Designing a nanobody against a DUF2262 protein

The target was a DUF2262 domain-containing protein from Apibacter adventoris. Its binding site combined a helix, the C-terminal strand and nearby loops, with many acidic side chains around a few hydrophobic ones.

Target sequence: MNHMEFINNFQIKNNQLIGVMTIPNLYDSVEFSFNIEKKAADISDFKELINKSKDFIIQLDKNKISKITTFVSEEITDAAYEGIDYEYSKQDIYKLKNDLKIKRINFYNEDMIIFFESNKIFTEMKISCQMDYEFNIEDITVG

Starting nanobody: QVQLVESGGGLVQPGRSLRLSCAASGYEGIIVRMAWYRQAPGKQRELVASIFSRGRTKYADSVKGRFTISRDNGKNTVYLQMNSLKPEDTAVYYCNVKSDGYWGQGTQVTVSS

Structure prediction before any mutation:
């Protein structure tokens, strides 16, 4: 497999390589950025980060996506119902999980930020998940 | 405007304990994760501990077994119980919501004999 086959419609802007990628068997089109610490001259300056990210994407199968979206939906649902007179259920979690779609991934040297769309439940809020390259979730933001 | 107010820092002898607290207000989203970071003079800020709304935690290796992070889900308040304090724990401790966003003013912890 060519190292660049999963990257389409890209451009380089300062420290970023921006474009659209495919996650095989899961997503036809996902926005991405590769972010390095110095101004890039050309695509070769992103080679190490592209390779690291490709290794991550190859591992990102249905099981991994399900674990990520389960964790994200559990934490958001718990936090959203905090302090109100309603005990959320597994159905509330499943509704959010099924509503989460990966929209964009911003890759950095040591981690990444995955942005989700929630078109039915959290339509006006930005949902993101900060994750390292070993699939450990470091942060979740909604706001 | 988001406000994070830390308290509980101070000067203590090695082996003693401190409990830090931080209350968050004014955040217009949902607070899912809260964290404590610390920064010693001339060093980079480092994660000490973090906690998700359901109680899952992560700790820096240097504090595991000595520090305990906890939160009051109803008050958007996070705590750090620091036991068996060592001189190398001396730092300004910062409360954090959203890893790249909101930080408190910091509270000084000094461990000195």
């Amino acid at each position: 497999m060519n190292h660049m086959e999963f990257i389409n419609n890209f451009q380089i802007k300062n420290n970023q390589l921006i474009g659209v990628m495919t996650i095989p068997n899961l997503y036809d089109s996902v926005e991405f950025s590769f972010n390095i610490e110095k101004k890039a001259a050309d695509i070769s300056d992103f080679k190490e980060l592209i390779n690291k990210s490709k290794d991550f994407i190859i591992q990102l199968d249905k099981n991994k996506i399900s674990k990520i979206t389960t964790f994200v939906s559990e934490e958001i649902t718990d936090a959203a119902y905090e302090g109100i007179d309603y005990e959320y259920s597994k159905q509330d979690i499943y509704k959010l999980k099924n509503d989460l779609k990966i929209k964009r991934i911003n890759f950095y040297n040591e981690d990444m930020i995955i942005f989700f769309e929630s078109n039915k439940i959290f339509t006006e809020m930005k949902i993101s998940c900060q994750m390292d390259y070993e699939f450990n979730i470091e942060d979740i933001t909604v706001g | 405007q988001v406000q994070l107010v830390e308290s509980g820092g101070g000067l203590v002898q090695p082996g003693r304990s401190l409990r830090l607290s931080c209350a968050a207000s004014g955040y217009e989203g949902i607070i899912v994760r809260m964290a404590w970071y610390r920064q010693a003079p001339g060093k980079q800020r480092e994660l000490v501990a973090s906690i998700f709304s359901r109680g899952r935690t992560k700790y820096a290796d240097s504090v595991k077994g000595r520090f305990t992070i906890s939160r009051d889900n109803g008050k958007n308040t996070v705590y750090l119980q620091m036991n068996s304090l060592k001189p190398e724990d001396t730092a300004v401790y910062y409360c954090n919501v959203k890893s790249d966003g909101y930080w408190g003013q910091g509270t000084q912890v000094t461990v000195s004999s």

All structures and outcomes here came from computational prediction, and none was confirmed by experiment. Residues are numbered sequentially along each chain, without an antibody scheme.

At the start, binder I30 and V32 in CDR1 and F52 in CDR2 bridged the target's helix and terminal strand. Binder S53, R54 and R56 lay along the helix, while R33 and the CDR3 residues K98 and S99 faced the strand. Each candidate was made from, and compared with, the best design so far, called the template.

1. V32F was predicted to bind more weakly. The valine had rested against target E75, I76 and I140, and phenylalanine also reached A79 and V142. However, binder I30 lost its packing with target A80 and V142 and its backbone hydrogen bond to V142, suggesting that the ring crowded its neighbour.

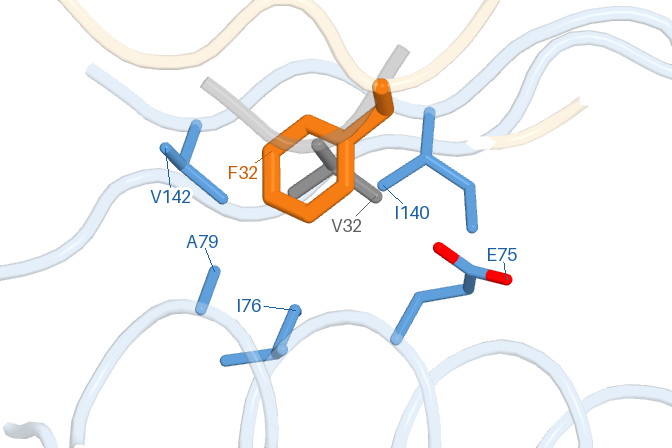
V32F beside target I76, I140 and V142, with the old side chain gray, the new one orange and target residues blue. Here and below, any dashes link polar atoms that lie close in one sampled model; the description keeps to bonds found in a majority of the models.

2. F52L with S99G was much less likely to bind, by the model. Leucine kept target F71 and E75 but no longer reached D139 and I140, and glycine gave up the serine's hydrogen bonds to target Q130 and D139. Bonds to target D78 and E82 disappeared too. Both substitutions reduced contact with the strand, so neither could be blamed alone.

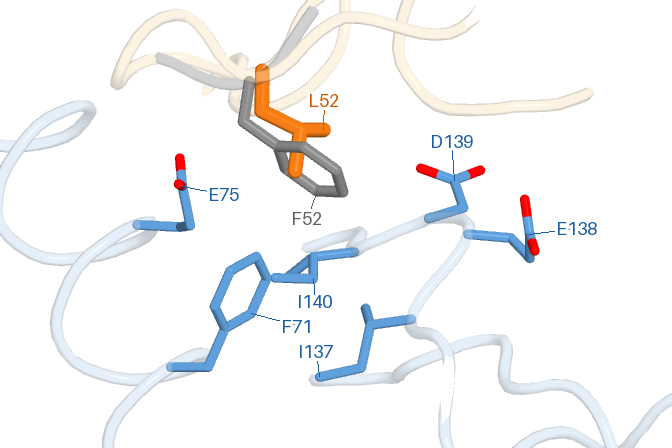
F52L among target F71, E75, D139 and I140.

3. K98A was predicted to be beneficial and entered the template. The lysine had leaned on target T141, whereas alanine only grazed D139 and T141. The contacts did not explain the gain, although the lysine had formed no salt bridge that might repay the cost of confining a long, charged chain.

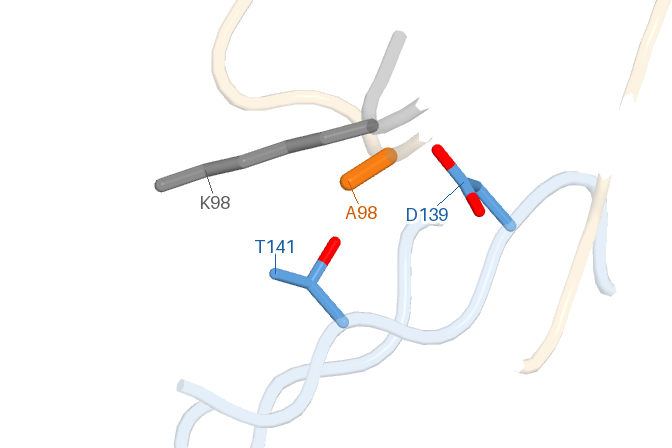
K98A next to target D139 and T141.

4. V32Y and D100T together were predicted to be strongly deleterious. The nanobody could no longer be placed reliably. Binder D100 had made no steady contact, while V32 had fitted against target I76 and I140. Crowding by tyrosine would agree with V32F, but the pair did not isolate it.

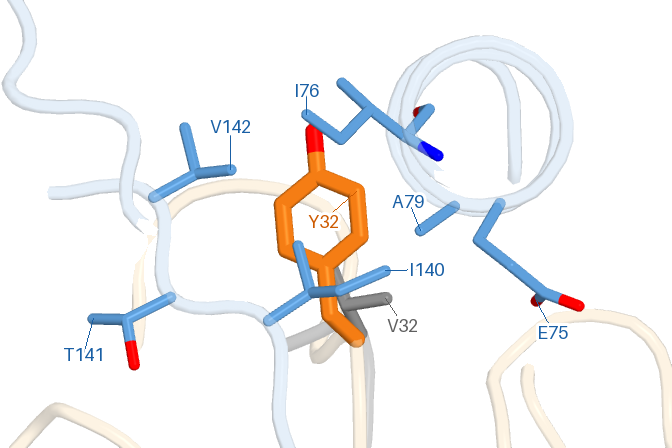
V32Y overlaid on the template's pose, near target I76, I140 and V142.

5. The candidate with I30R and F52H was predicted to bind far more weakly, and its position on the target was uncertain. Binder I30 had occupied a hydrophobic patch formed by target A79, A80, F122, M125 and V142, probably a poor home for a charge. Histidine also put a smaller, more polar ring where phenylalanine had met target F71 and I140.

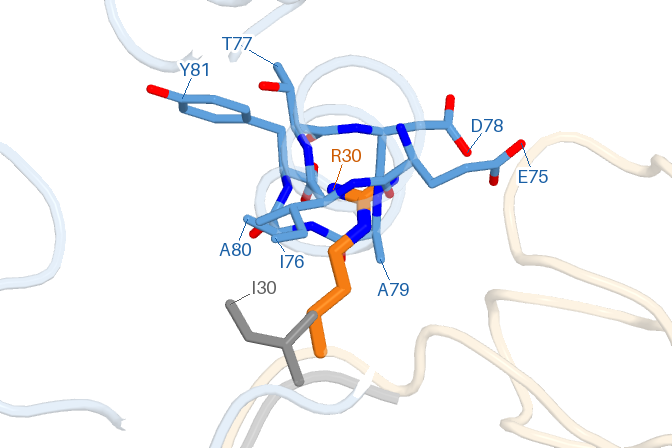
I30R superimposed on the template's pose, beside target residues E75 to Y81.

6. By the model, S53D made the nanobody much less likely to bind. No dependable complex emerged. The serine had hydrogen-bonded to target D78 and the backbone of A79. Aspartate's side chain normally cannot donate such bonds, and its charge was probably repelled by target E75 and D78.

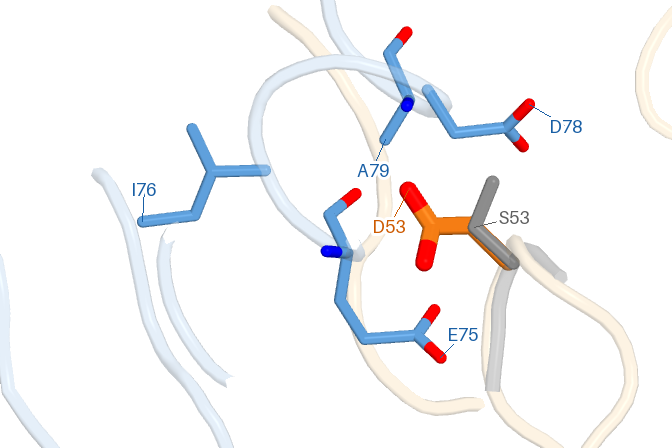
S53D laid onto the template's pose, with target E75, D78 and A79.

7. Combining G29R with F52S was predicted to be highly deleterious, leaving no trustworthy bound arrangement. Serine was presumably too short to span target F71 and I140 as phenylalanine had. Binder G29 had only brushed target V142 and G143, but replacing a glycine can restrict a loop's shape, so either change could have contributed.

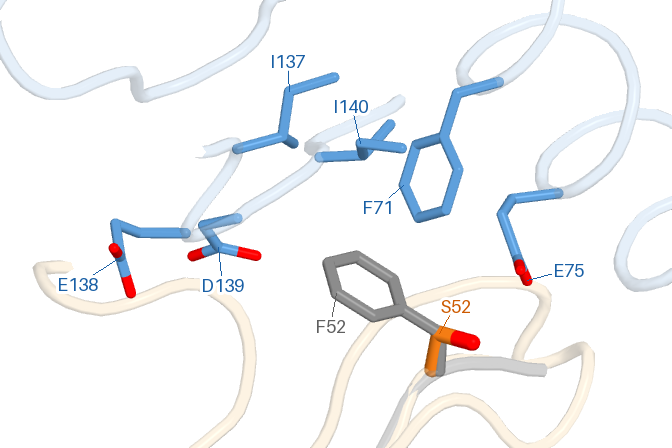
F52S overlaid on the template's pose, near target F71, E75 and I140.

8. With G29L and F52W, the nanobody was predicted to bind much more weakly. Tryptophan kept the phenylalanine's partners and added target E138, while leucine found no steady partner. Binder R54 gained a salt bridge to target E75, but hydrogen bonds from binder Y27 and I30 to target V142, and from binder S53 to target E75, were lost. The added bulk may have shifted both loops.

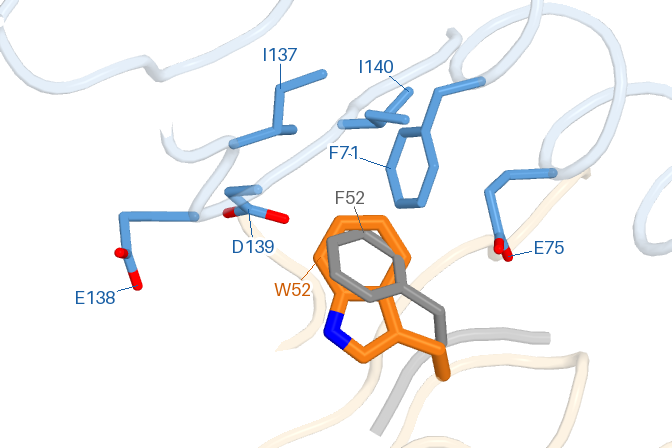
F52W among target F71, E75, E138 and I140.

9. F52M was predicted to be neutral, and the template kept phenylalanine. Methionine touched target E75 and D139 but gave up F71 and I140. An aromatic ring was apparently not essential here, and a flexible hydrophobic chain could stand in.

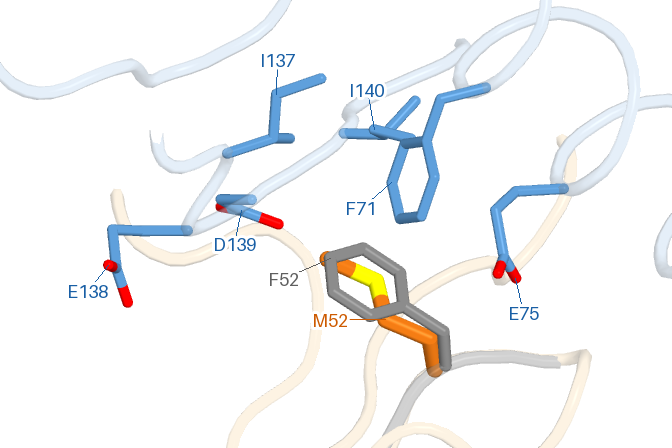
F52M with target F71, E75, D139 and I140.

10. S99K with D100N was predicted to bind more tightly, and both were carried forward. Lysine preserved the backbone hydrogen bond to target D139, lay against that residue and added a salt bridge to target E138. Asparagine only skimmed target I113 and Q130, but it removed a negative charge near an acidic surface. Either substitution could have improved the charge match.

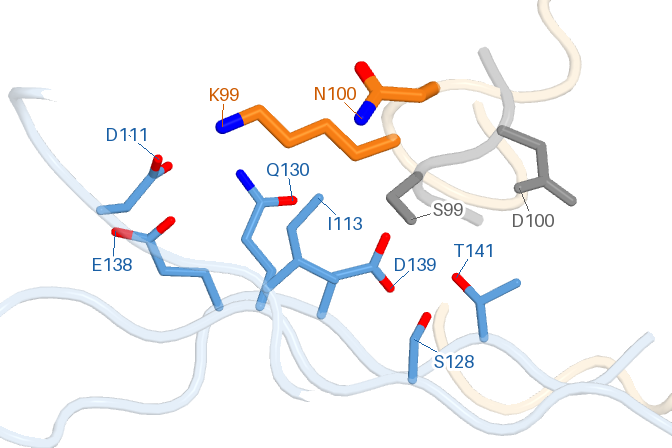
S99K and D100N near target D111, Q130, E138 and D139.

11. G29A left the nanobody about as likely to bind, by the model, and was not adopted. The glycine's faint contact with target V142 and G143 disappeared, as did the hydrogen bonds from binder Y27 and I30 to the backbone of V142. The contacts did not explain why these losses were tolerated.

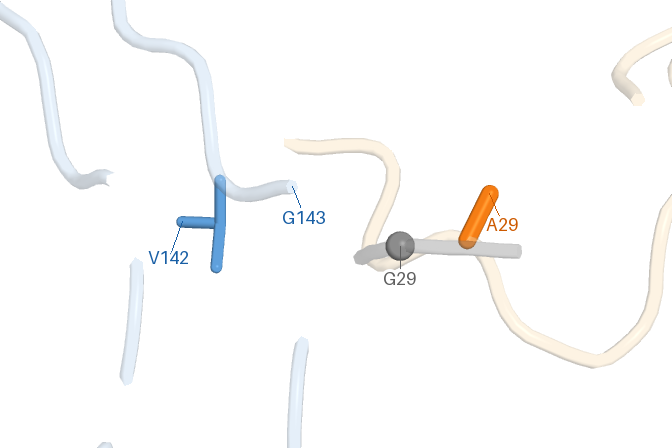
G29A beside target V142 and G143.

12. R33K was predicted to be deleterious. Lysine retained the salt bridge to target D139 but lost arginine's packing against target E138 and the hydrogen bond to its backbone. E138 also switched its salt bridge from binder K99 to K58. Charge alone seemed insufficient, probably because arginine's broad guanidinium group can engage two neighbouring residues at once.

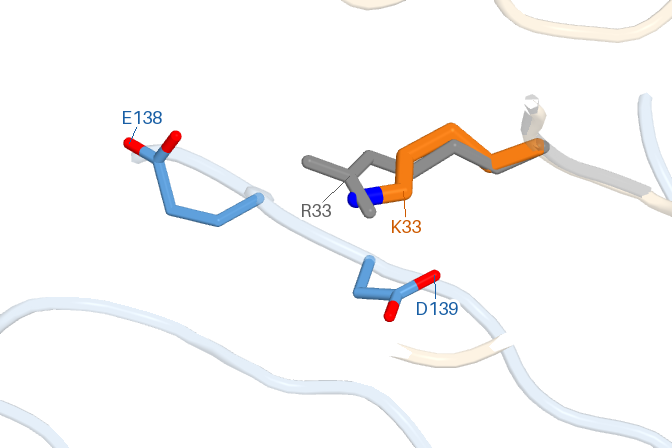
R33K facing target E138 and D139.

13. The candidate carrying E28P and R54K was more likely to bind, by the model, and became the template. Lysine stayed against target E74, E75 and D78 but lacked arginine's salt bridge to E74, and binder Y27 lost its bond to target V142. The contacts therefore did not account for the gain. Binder position 28 made no steady contact before or after, though proline may have stiffened CDR1 or helped by removing an acid.

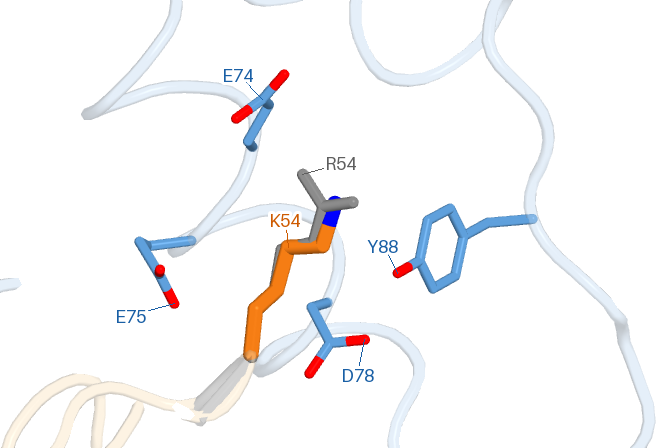
R54K alongside target E74, E75, D78 and Y88.

14. G29A, repeated on this template, was predicted to bind more weakly. Alanine grazed target V142 and G143 as glycine had, but binder I30 again lost its backbone bond to V142. Since that loss had been tolerated in candidate 11, context seemed to matter: perhaps the loop depended more on glycine's flexibility once proline preceded it.

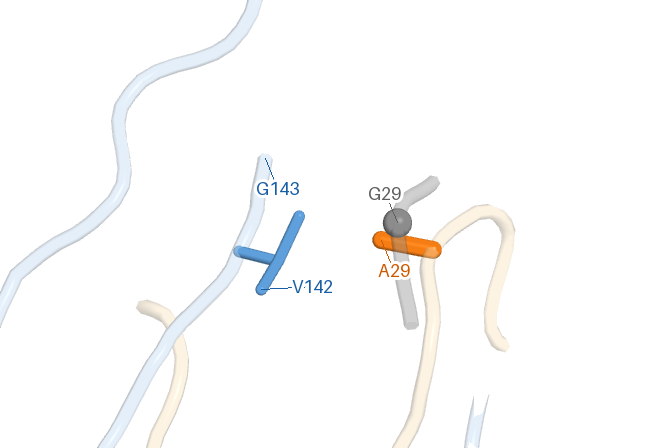
G29A near target V142 and G143.

15. G29L plus V32L was predicted to be severely deleterious, and no reliable placement was found. Leucine at binder position 29 may have strained the loop, while at 32 it may have overfilled the space beside target I76 and I140. Their effects could not be separated.

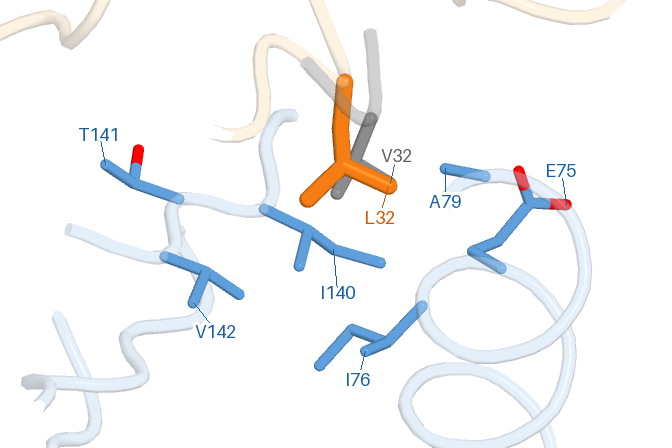
V32L superimposed on the template's pose, by target I76, I140 and V142.

16. R33M and K99L gave a candidate predicted to bind far more weakly. Both new side chains still touched target D139, and L99 added contacts with target Q130 and T141. However, the salt bridges to target D111, E138 and D139 vanished, along with those from binder R56 to target E74 and E75. Extra packing and a restored bond from binder Y27 apparently could not replace charge pairing.

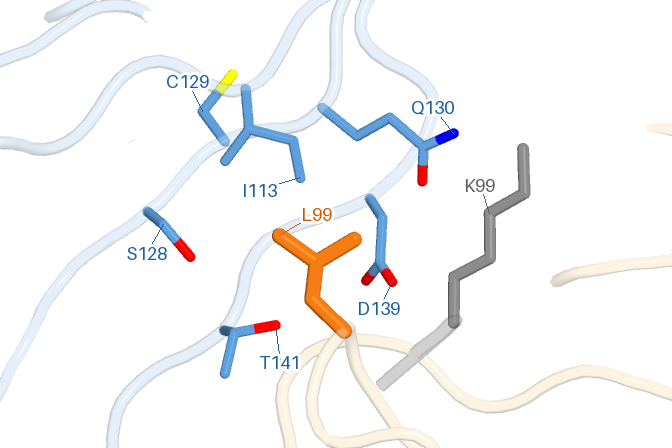
K99L near target Q130, D139 and T141, with the template laid onto the candidate's pose.

17. V32I with F52Y was much less likely to bind, by the model. Isoleucine exchanged target E75 for V142, and tyrosine lost target D139. Binder K54 gained a backbone bond to target D78, but binder S53 lost its packing there and its bonds to target E75 and A79. Together, one added carbon and one hydroxyl may have unsettled CDR2 on the helix.

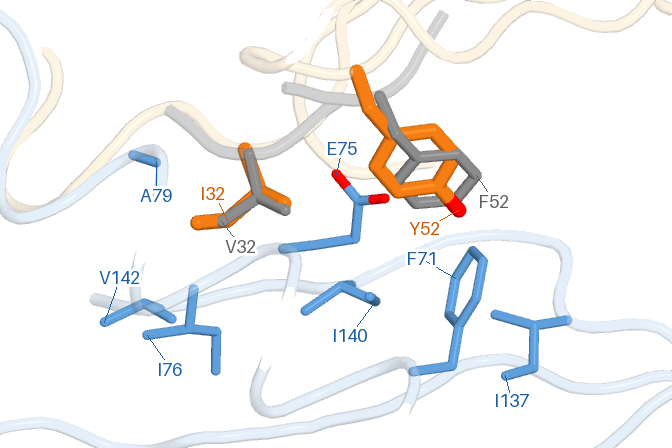
F52Y and V32I among target F71, E75, I76, I140 and V142.

The best design was candidate 13, which carried E28P, R54K, K98A, S99K and D100N. It was predicted to bind much more tightly than the starting nanobody, with a confidently modelled interface.

Final sequence: QVQLVESGGGLVQPGRSLRLSCAASGYPGIIVRMAWYRQAPGKQRELVASIFSKGRTKYADSVKGRFTISRDNGKNTVYLQMNSLKPEDTAVYYCNVAKNGYWGQGTQVTVSS

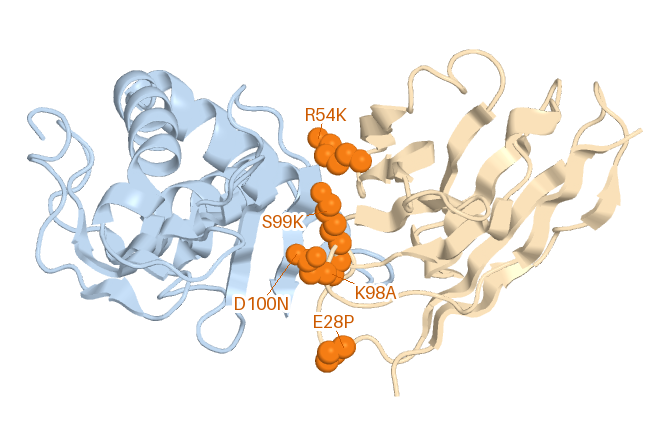
The final complex, with the target pale blue, the binder pale orange and side chains that differ from the start as orange spheres.

Overall, the predictions favored a closely fitted hydrophobic centre between the target's helix and terminal strand. Binder I30 covered target A79, A80, F122 and V142, the compact V32 met target I76 and I140, and position 52 accepted phenylalanine or methionine. Beside them, the small hydrogen-bond donor S53 suited target D78, and glycine was the safest choice at binder position 29.

Around that centre, the predictions favored positive charges with acidic partners: binder R33 with target D139, binder R56 with target E74 and E75, and binder K99 with target D111 and E138. At binder position 98, alanine was preferred to an unpaired lysine. The clearest binder changes to avoid were an acid at 53, an aromatic ring at 32 and lysine at 33. On evidence from paired substitutions only, the predictions also argued against a charge at 30, bulky residues at 29, the other replacements tried at 32 and 52, and removing the positive charges at 33 and 99 together.